Mutational analysis of a nanobody designed against a Methylobacterium AraC family regulator

The target was an AraC family transcriptional regulator from Methylobacterium, and the sequence used may represent a single domain. The site consisted mainly of helical surface, together with a short loop.

Target sequence: MSDYIWERRLLRAGHQLSNIEHGHLPIGTVAYSCGFSSQAHFSRRFKAHHGMTPSEFRQAALEVAR

Starting nanobody (VHH) sequence: QVQLVESGGGSVQAGGSLRLSCAASGSTSSINAMAWFRQAPGKGREGVAVIIGNTNYADAVKGRFTISQDNAKNTLYLQMNSLKPEDTAMYYCAALGPDRLRRVRGGNVFDWYWGQGTQVTVSS

Co-folded model of the target and the binder:
Amino acid sequence: MSDYIWERRLLRAGHQLSNIEHGHLPIGTVAYSCGFSSQAHFSRRFKAHHGMTPSEFRQAALEVAR
Amino acid sequence: QVQLVESGGGSVQAGGSLRLSCAASGSTSSINAMAWFRQAPGKGREGVAVIIGNTNYADAVKGRFTISQDNAKNTLYLQMNSLKPEDTAMYYCAALGPDRLRRVRGGNVFDWYWGQGTQVTVSS
């Protein structure tokens, strides 16, 4: 029923993780800023949606942004 | 396994444009990210642009290069405008899927799939 809201939160998290200015923010900080109450739940939902953990996603996205 | 074949490289005068293509084949349905890297003579390989949900670019190419893909054809593109001599390099297509991710102490190690590269030469 709220898959649309979770999808929007996970897309916003992906955008934040791929921003070089946010590259030093802890994963938990990104999770909470996107409406998740737990980093563990965030990481599981993120991986299910994006196919990668948040740290893997950030590293791949920022491989080029330096 | 994923195979990547680049095309579209060549020689161009400064200020010119080129469009690179990369055809992906094999187990492409699990690819999480695709990217362009480049390596100039005497330098290390460096990232140029990546698609992973959204797009990111190296500072040196922002506003001049555009990465895109056609998922129906499993094709990655790099539109390169306003080319400069410092863009001269071998350009590599790269792809990353779940089988290429490894967690190690201190972070993640990515074992990208690589194409064989296409040469771009920009003369003054």

All structures were predicted, and every binding outcome was computed from the modelled interface rather than measured. Residues were numbered sequentially along each chain, without an antibody numbering scheme.

In the starting model, the binder's CDR2 residues V50 and I52 together covered target M52, F57, A61 and V64, while binder N54 hydrogen-bonded to target H15 and S18. CDR3 residues L101, N108 and F110 lay around target E56. Each mutant was built on and compared with the baseline, the best design up to that point, and its mutations were kept only if predicted binding improved.

The N108D/F110Y mutant was predicted to bind far less avidly than the baseline. Binder N108 had hydrogen-bonded to target S55 and Q59, and binder F110 had rested against target E56, Q59 and A60. The mutant could not be placed reliably. A carboxylate near target E56 and an added ring hydroxyl may both have been unfavorable, but the pair did not separate their effects.

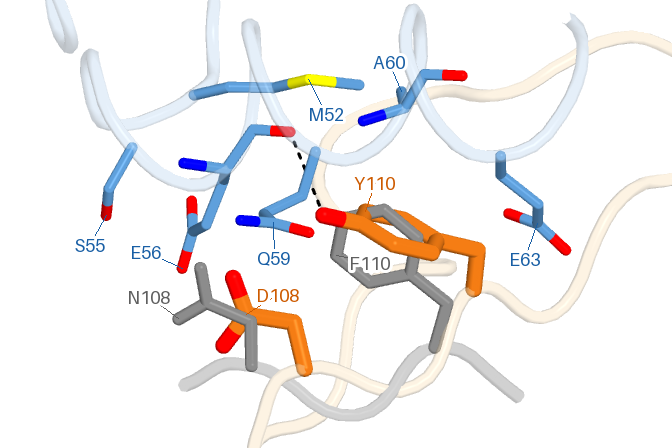
Binder mutations N108D/F110Y near target S55, E56, Q59 and A60, with old side chains in gray, new ones in orange and target residues in blue. Dashes in these pictures mark polar contacts in a single prediction; only those that persist from model to model count as bonds in the text.

N54L/N108M weakened predicted binding. Both binder asparagines had made hydrogen bonds, N54 to target H15 and S18, and N108 to target S55 and Q59. Leucine and methionine side chains cannot reproduce those bonds, which may have mattered, although no dependable model of the complex was obtained to check this.

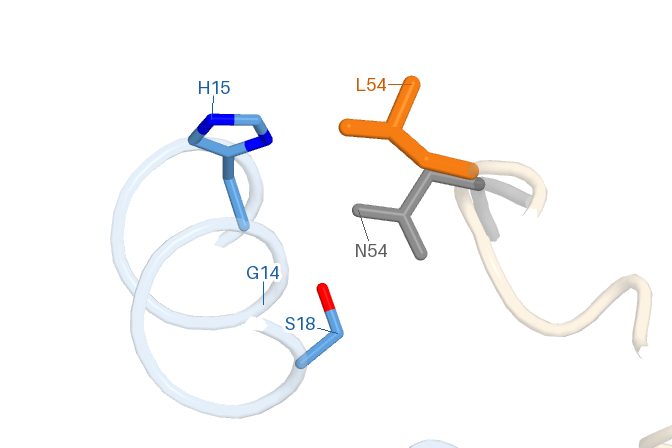
N54L beside target G14, H15 and S18, with the mutant superimposed on the earlier pose.

V50M/L96M was classed computationally as a probable loss in binding. Binder V50 had sat against target A61 and V64, while L96 in CDR3 had only grazed target M52 and A60. The longer methionines may have fitted poorly, but the mutant's orientation was uncertain and neither mutation could be singled out.

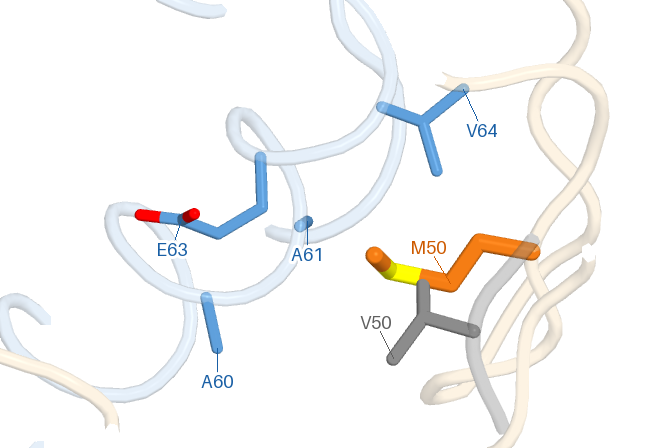
V50M with target A60, A61, E63 and V64.

By the model's reckoning, V50L/L101F was a weaker binder than the baseline. The larger side chains kept the same target partners, A61 and V64 for L50, and M52 and E56 for F101. Nearby hydrogen bonds rearranged: binder N54 lost target S18, for example, while the backbone of binder I52 gained it. Binder F37 also left target E63. The extra bulk may have displaced neighbors without improving the fit.

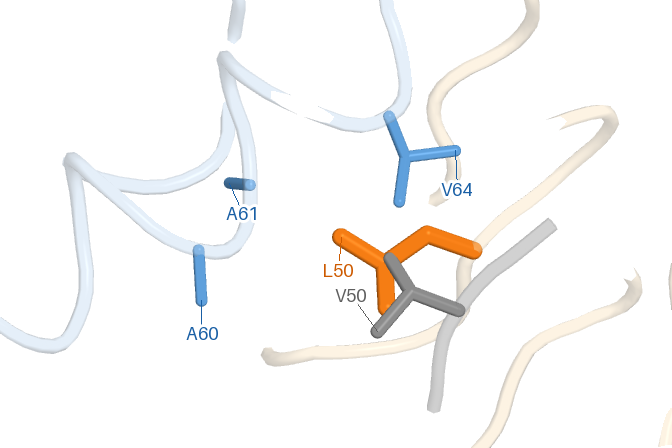
V50L with target A60, A61 and V64.

The F110S mutant was expected to bind less avidly than the baseline. The binder's phenyl ring had covered target E56, Q59 and A60, whereas serine only brushed Q59, A60 and E63. Binder W112 gained contacts with target A60 and E63, but several CDR2 contacts were lost. This suggested that position 110 needed enough nonpolar bulk to cover the target helix.

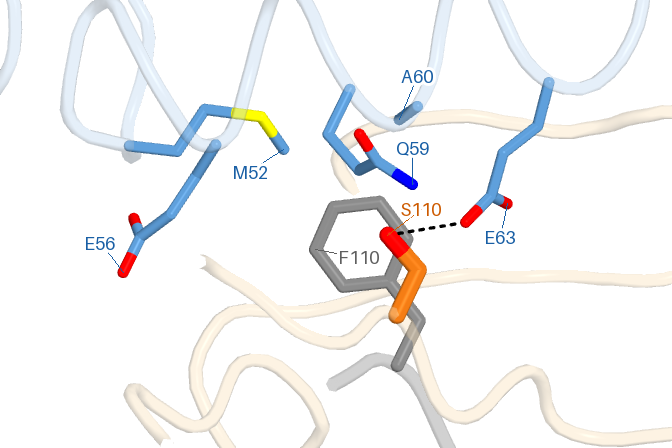
F110S with target E56, Q59, A60 and E63.

D59Q left predicted binding essentially unchanged. Binder D59, in CDR2, had made only marginal contact with target A65 and R66, and the glutamine found no stable partner. The charge at this peripheral position therefore appeared to matter little.

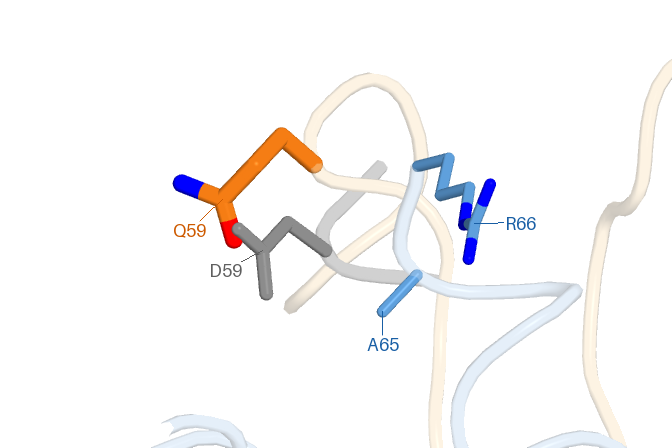
D59Q with target A65 and R66.

The prediction marked L96D/N108G as probably a worse binder. No reliable bound arrangement emerged. Aspartate introduced a charge where binder L96 had approached nonpolar target M52 and A60, and glycine removed the side chain that had lain by target S55, E56 and Q59. Either change, or greater CDR3 flexibility, could have been responsible.

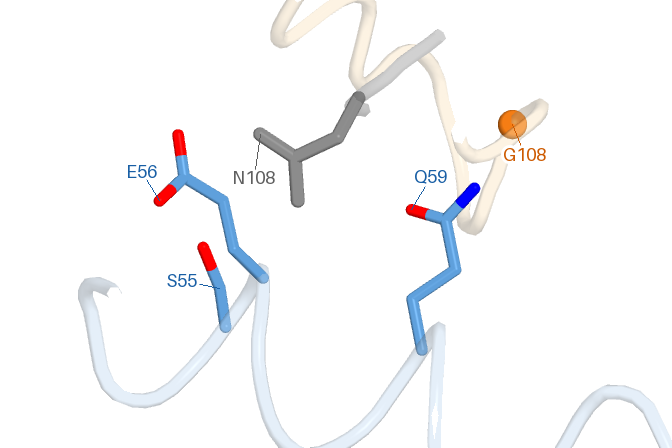
N108G near target S55, E56 and Q59, with the mutant superimposed on the earlier pose.

In the model, N108D alone gave a weaker binder than the baseline. The aspartate still lay against target E56, but the hydrogen bonds to target S55 and Q59 were gone and two negative charges were now close together. Because asparagine and aspartate are nearly the same size, repulsion and lost hydrogen bonding were likelier causes than crowding.

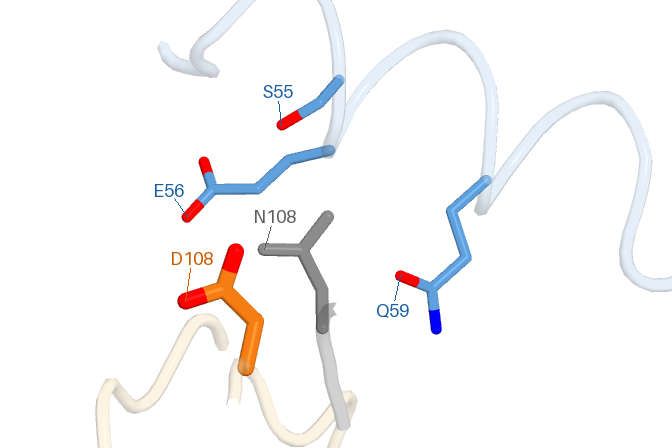
N108D with target S55, E56 and Q59.

The Y57W/L101I mutant was predicted to bind more avidly than the baseline. In CDR2, Y57 had only skimmed target V64 and A65. The binder now shifted, and W57 lay against target L11, G14, H15, S18, H50 and F57, a patch whose aliphatic and ring side chains plausibly suited a broad indole. Binder I101 kept the leucine's contact with target E56 but not M52. The contacts pointed toward the tryptophan, although this mutant did not isolate it. Both mutations entered the baseline.

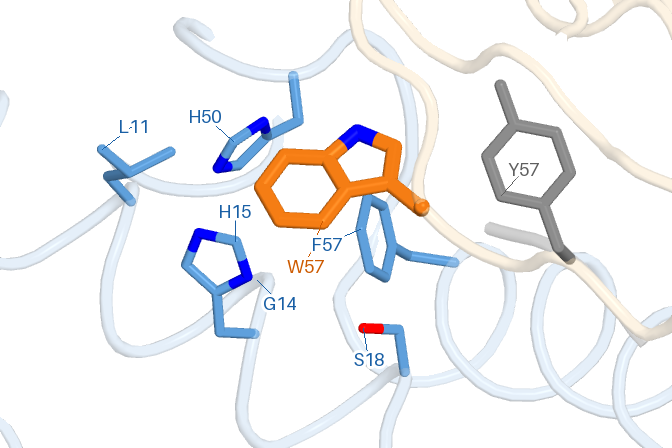
Y57W among target L11, G14, H15, S18, H50 and F57, with the old binder superimposed on the new pose.

L96T/R103T made little difference to computed binding. These CDR3 residues had lightly touched target M52 and T53, respectively, and neither threonine held a contact. Binder N108 lost hydrogen bonds to target S55 and Q59, perhaps offset by new contacts from binder N32 to target H50 and G51 and from binder A35 to target V64.

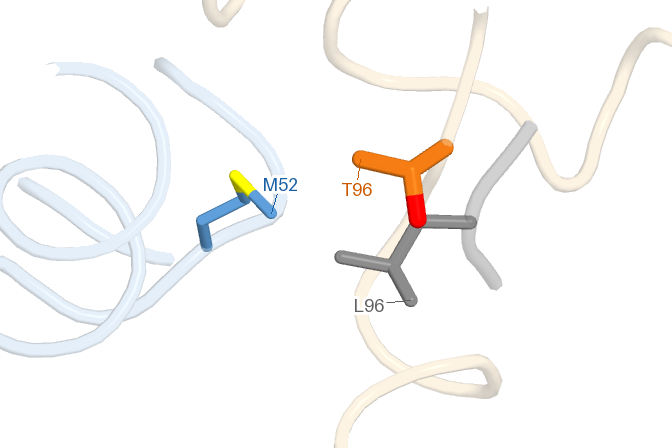
L96T with target M52.

F110Y was classed computationally as probably a much worse binder. The tyrosine stayed against target Q59 and A60 and hydrogen-bonded to the backbone of target E56 and A60, but lacked the phenylalanine's packing with E56 and E63. Binder N108 also lost its bond to target S55. Accommodating the hydroxyl may have cost more than its bonds returned, though the contacts did not fully explain so large a decline.

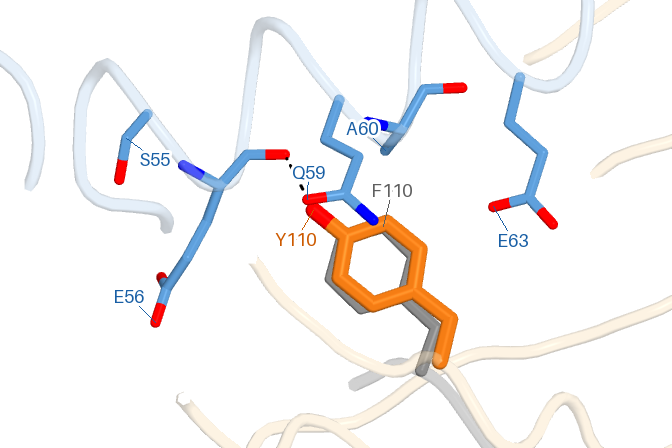
F110Y with target S55, E56, Q59, A60 and E63.

By the model's estimate, F110L was a stronger binder than the baseline. Leucine gave up target E56 but retained Q59, A60 and E63, and binder W112 gained contact with target A60. Taken with the serine and tyrosine results, this suggested that a compact hydrophobic side chain fitted best, perhaps by leaving room for W112. F110L was carried forward.

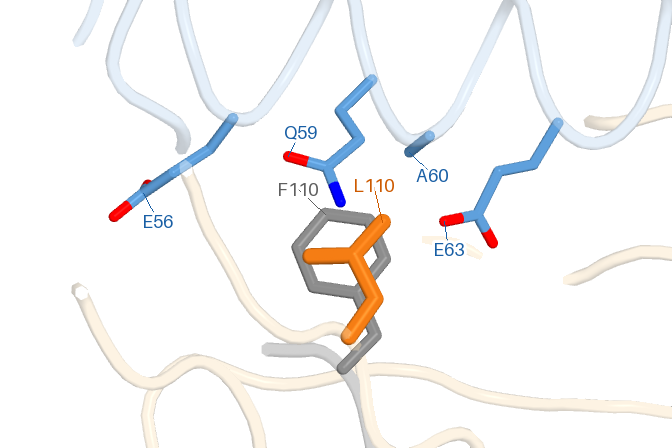
F110L with target E56, Q59, A60 and E63.

The L96A mutant was expected to bind far less avidly than the baseline. Binder L96 had by now settled against target M52, and alanine made no lasting contact. Binder N108 also lost hydrogen bonds to target S55 and Q59. Similar losses had been tolerated in L96T/R103T, so the contacts were an incomplete explanation. Leucine may have mattered more in this baseline, or alanine may have been too small to support CDR3.

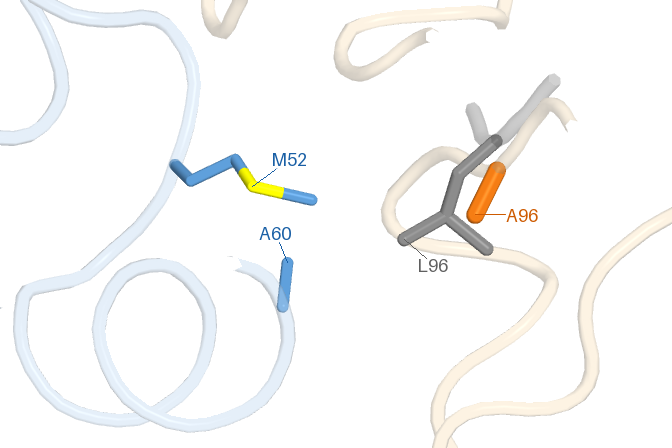
L96A with target M52 and A60.

I101R weakened modelled binding. Like isoleucine, the arginine lay against target E56, but no salt bridge appeared despite the opposite charges. Binder N32, F37 and W57 lost their packing with target M52, V64 and L11, respectively, suggesting that the long charged side chain disturbed the wider interface.

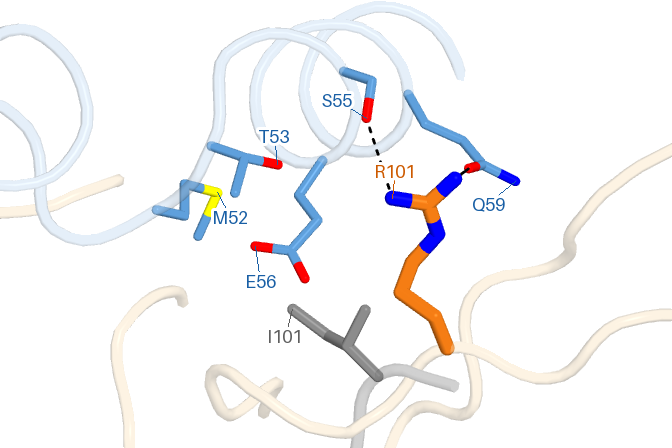
I101R with target M52, T53, S55, E56 and Q59.

The prediction marked N32H/W57Y as a probable loss in binding. In CDR1, histidine touched target G51 and M52 but lacked the asparagine's hydrogen bond to the G51 backbone. The binder shifted, and Y57 left the patch around target H15 and F57 to graze V64 again. This reversal supported the idea that tryptophan anchored the pose, although N32H may have contributed.

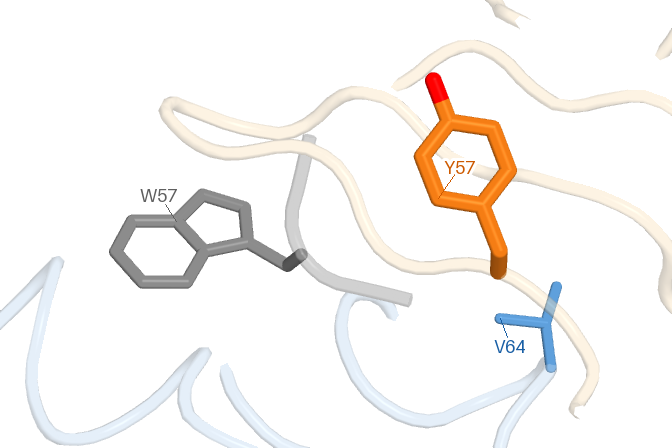
W57Y near target V64, with the old binder superimposed on the new pose.

According to the model, R103Y/N108P was a stronger binder than the baseline. Binder R103 had lacked a stable partner, whereas tyrosine hydrogen-bonded to target T53 and E56 and rested against E56. Binder P108 exchanged the asparagine's bonds to target S55 and Q59 for close contact with S55 and E56, and may have stiffened CDR3. Hydrogen bonds at 108 were thus dispensable in this combination, though the two contributions were not separated. Both mutations joined the baseline.

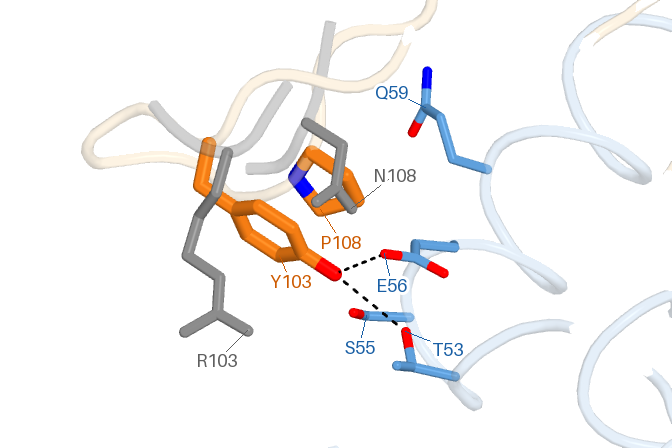
R103Y/N108P with target T53, S55, E56 and Q59.

The G107R/L110I mutant was predicted to bind about as well as the baseline. Binder position 107 made no persistent contact as either glycine or arginine. Binder I110 kept target Q59 and A60 but not E63, and binder Y103 lost its bond to target T53. The outcome was consistent with either branched aliphatic residue serving at 110.

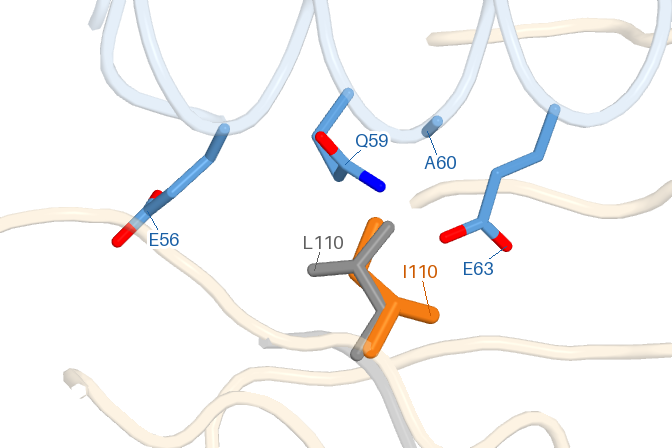
L110I with target E56, Q59, A60 and E63.

N32D/D111E left computed binding about the same. Binder D32 remained against target M52 without the hydrogen bond to the target G51 backbone, suggesting that this bond contributed little. Neither acidic residue at binder position 111 engaged the target steadily.

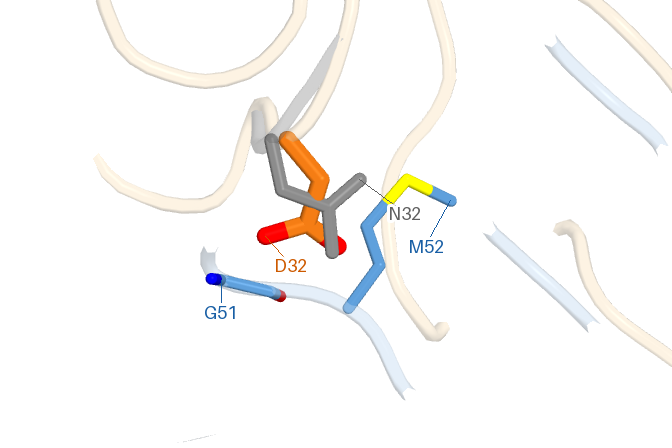
N32D with target G51 and M52.

A35F/W57L was classed computationally as probably a far worse binder. In CDR1, F35 pressed against target V64, which alanine had scarcely reached. Binder L57 touched target S18 and F57 but lost the tryptophan's contacts with target L11, G14, H15 and H50. Leucine probably covered too little of this patch, although crowding by F35 was also possible, since binder A58 lost its packing with target V64.

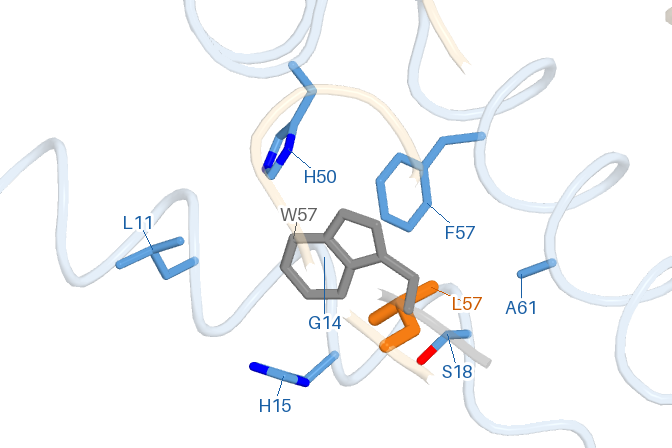
W57L with target L11, G14, H15, S18, H50 and F57.

The best design overall carried Y57W/L101I/R103Y/N108P/F110L. It was predicted to bind far better than the starting nanobody, and its interface was modelled with moderate confidence.

Final nanobody sequence: QVQLVESGGGSVQAGGSLRLSCAASGSTSSINAMAWFRQAPGKGREGVAVIIGNTNWADAVKGRFTISQDNAKNTLYLQMNSLKPEDTAMYYCAALGPDRIRYVRGGPVLDWYWGQGTQVTVSS

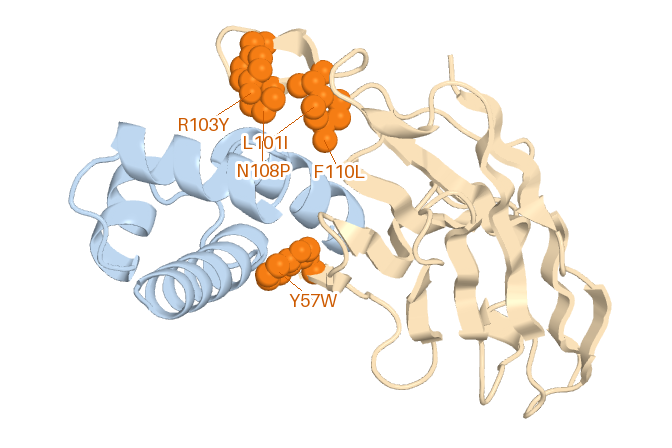
The final complex, with the target in pale blue, the binder in pale orange and side chains that differ from the start as orange spheres.

Overall, the predictions favored a binder that engaged two neighboring parts of the target. In CDR2, they favored tryptophan at 57 to span target L11, G14, H15, H50 and F57, supported by nonpolar contacts from binder I52 to target M52 and F57, and from binder V50, A58 and framework F37 to target V64. In CDR3, they favored uncharged side chains around target E56: isoleucine at 101, and a hydrogen-bonding tyrosine at 103 paired with proline at 108. Leucine or isoleucine at binder 110 suited target Q59 and A60, with binder W112 alongside bonding to target E63.

The predictions disfavored serine or tyrosine at binder 110, aspartate at 108, arginine at 101 and alanine at 96. Smaller side chains at 57 and larger ones at 50 also fared poorly, though only paired mutations tested them. Charge changes at binder 32, 59 and 107 appeared to be tolerated but brought no predicted gain.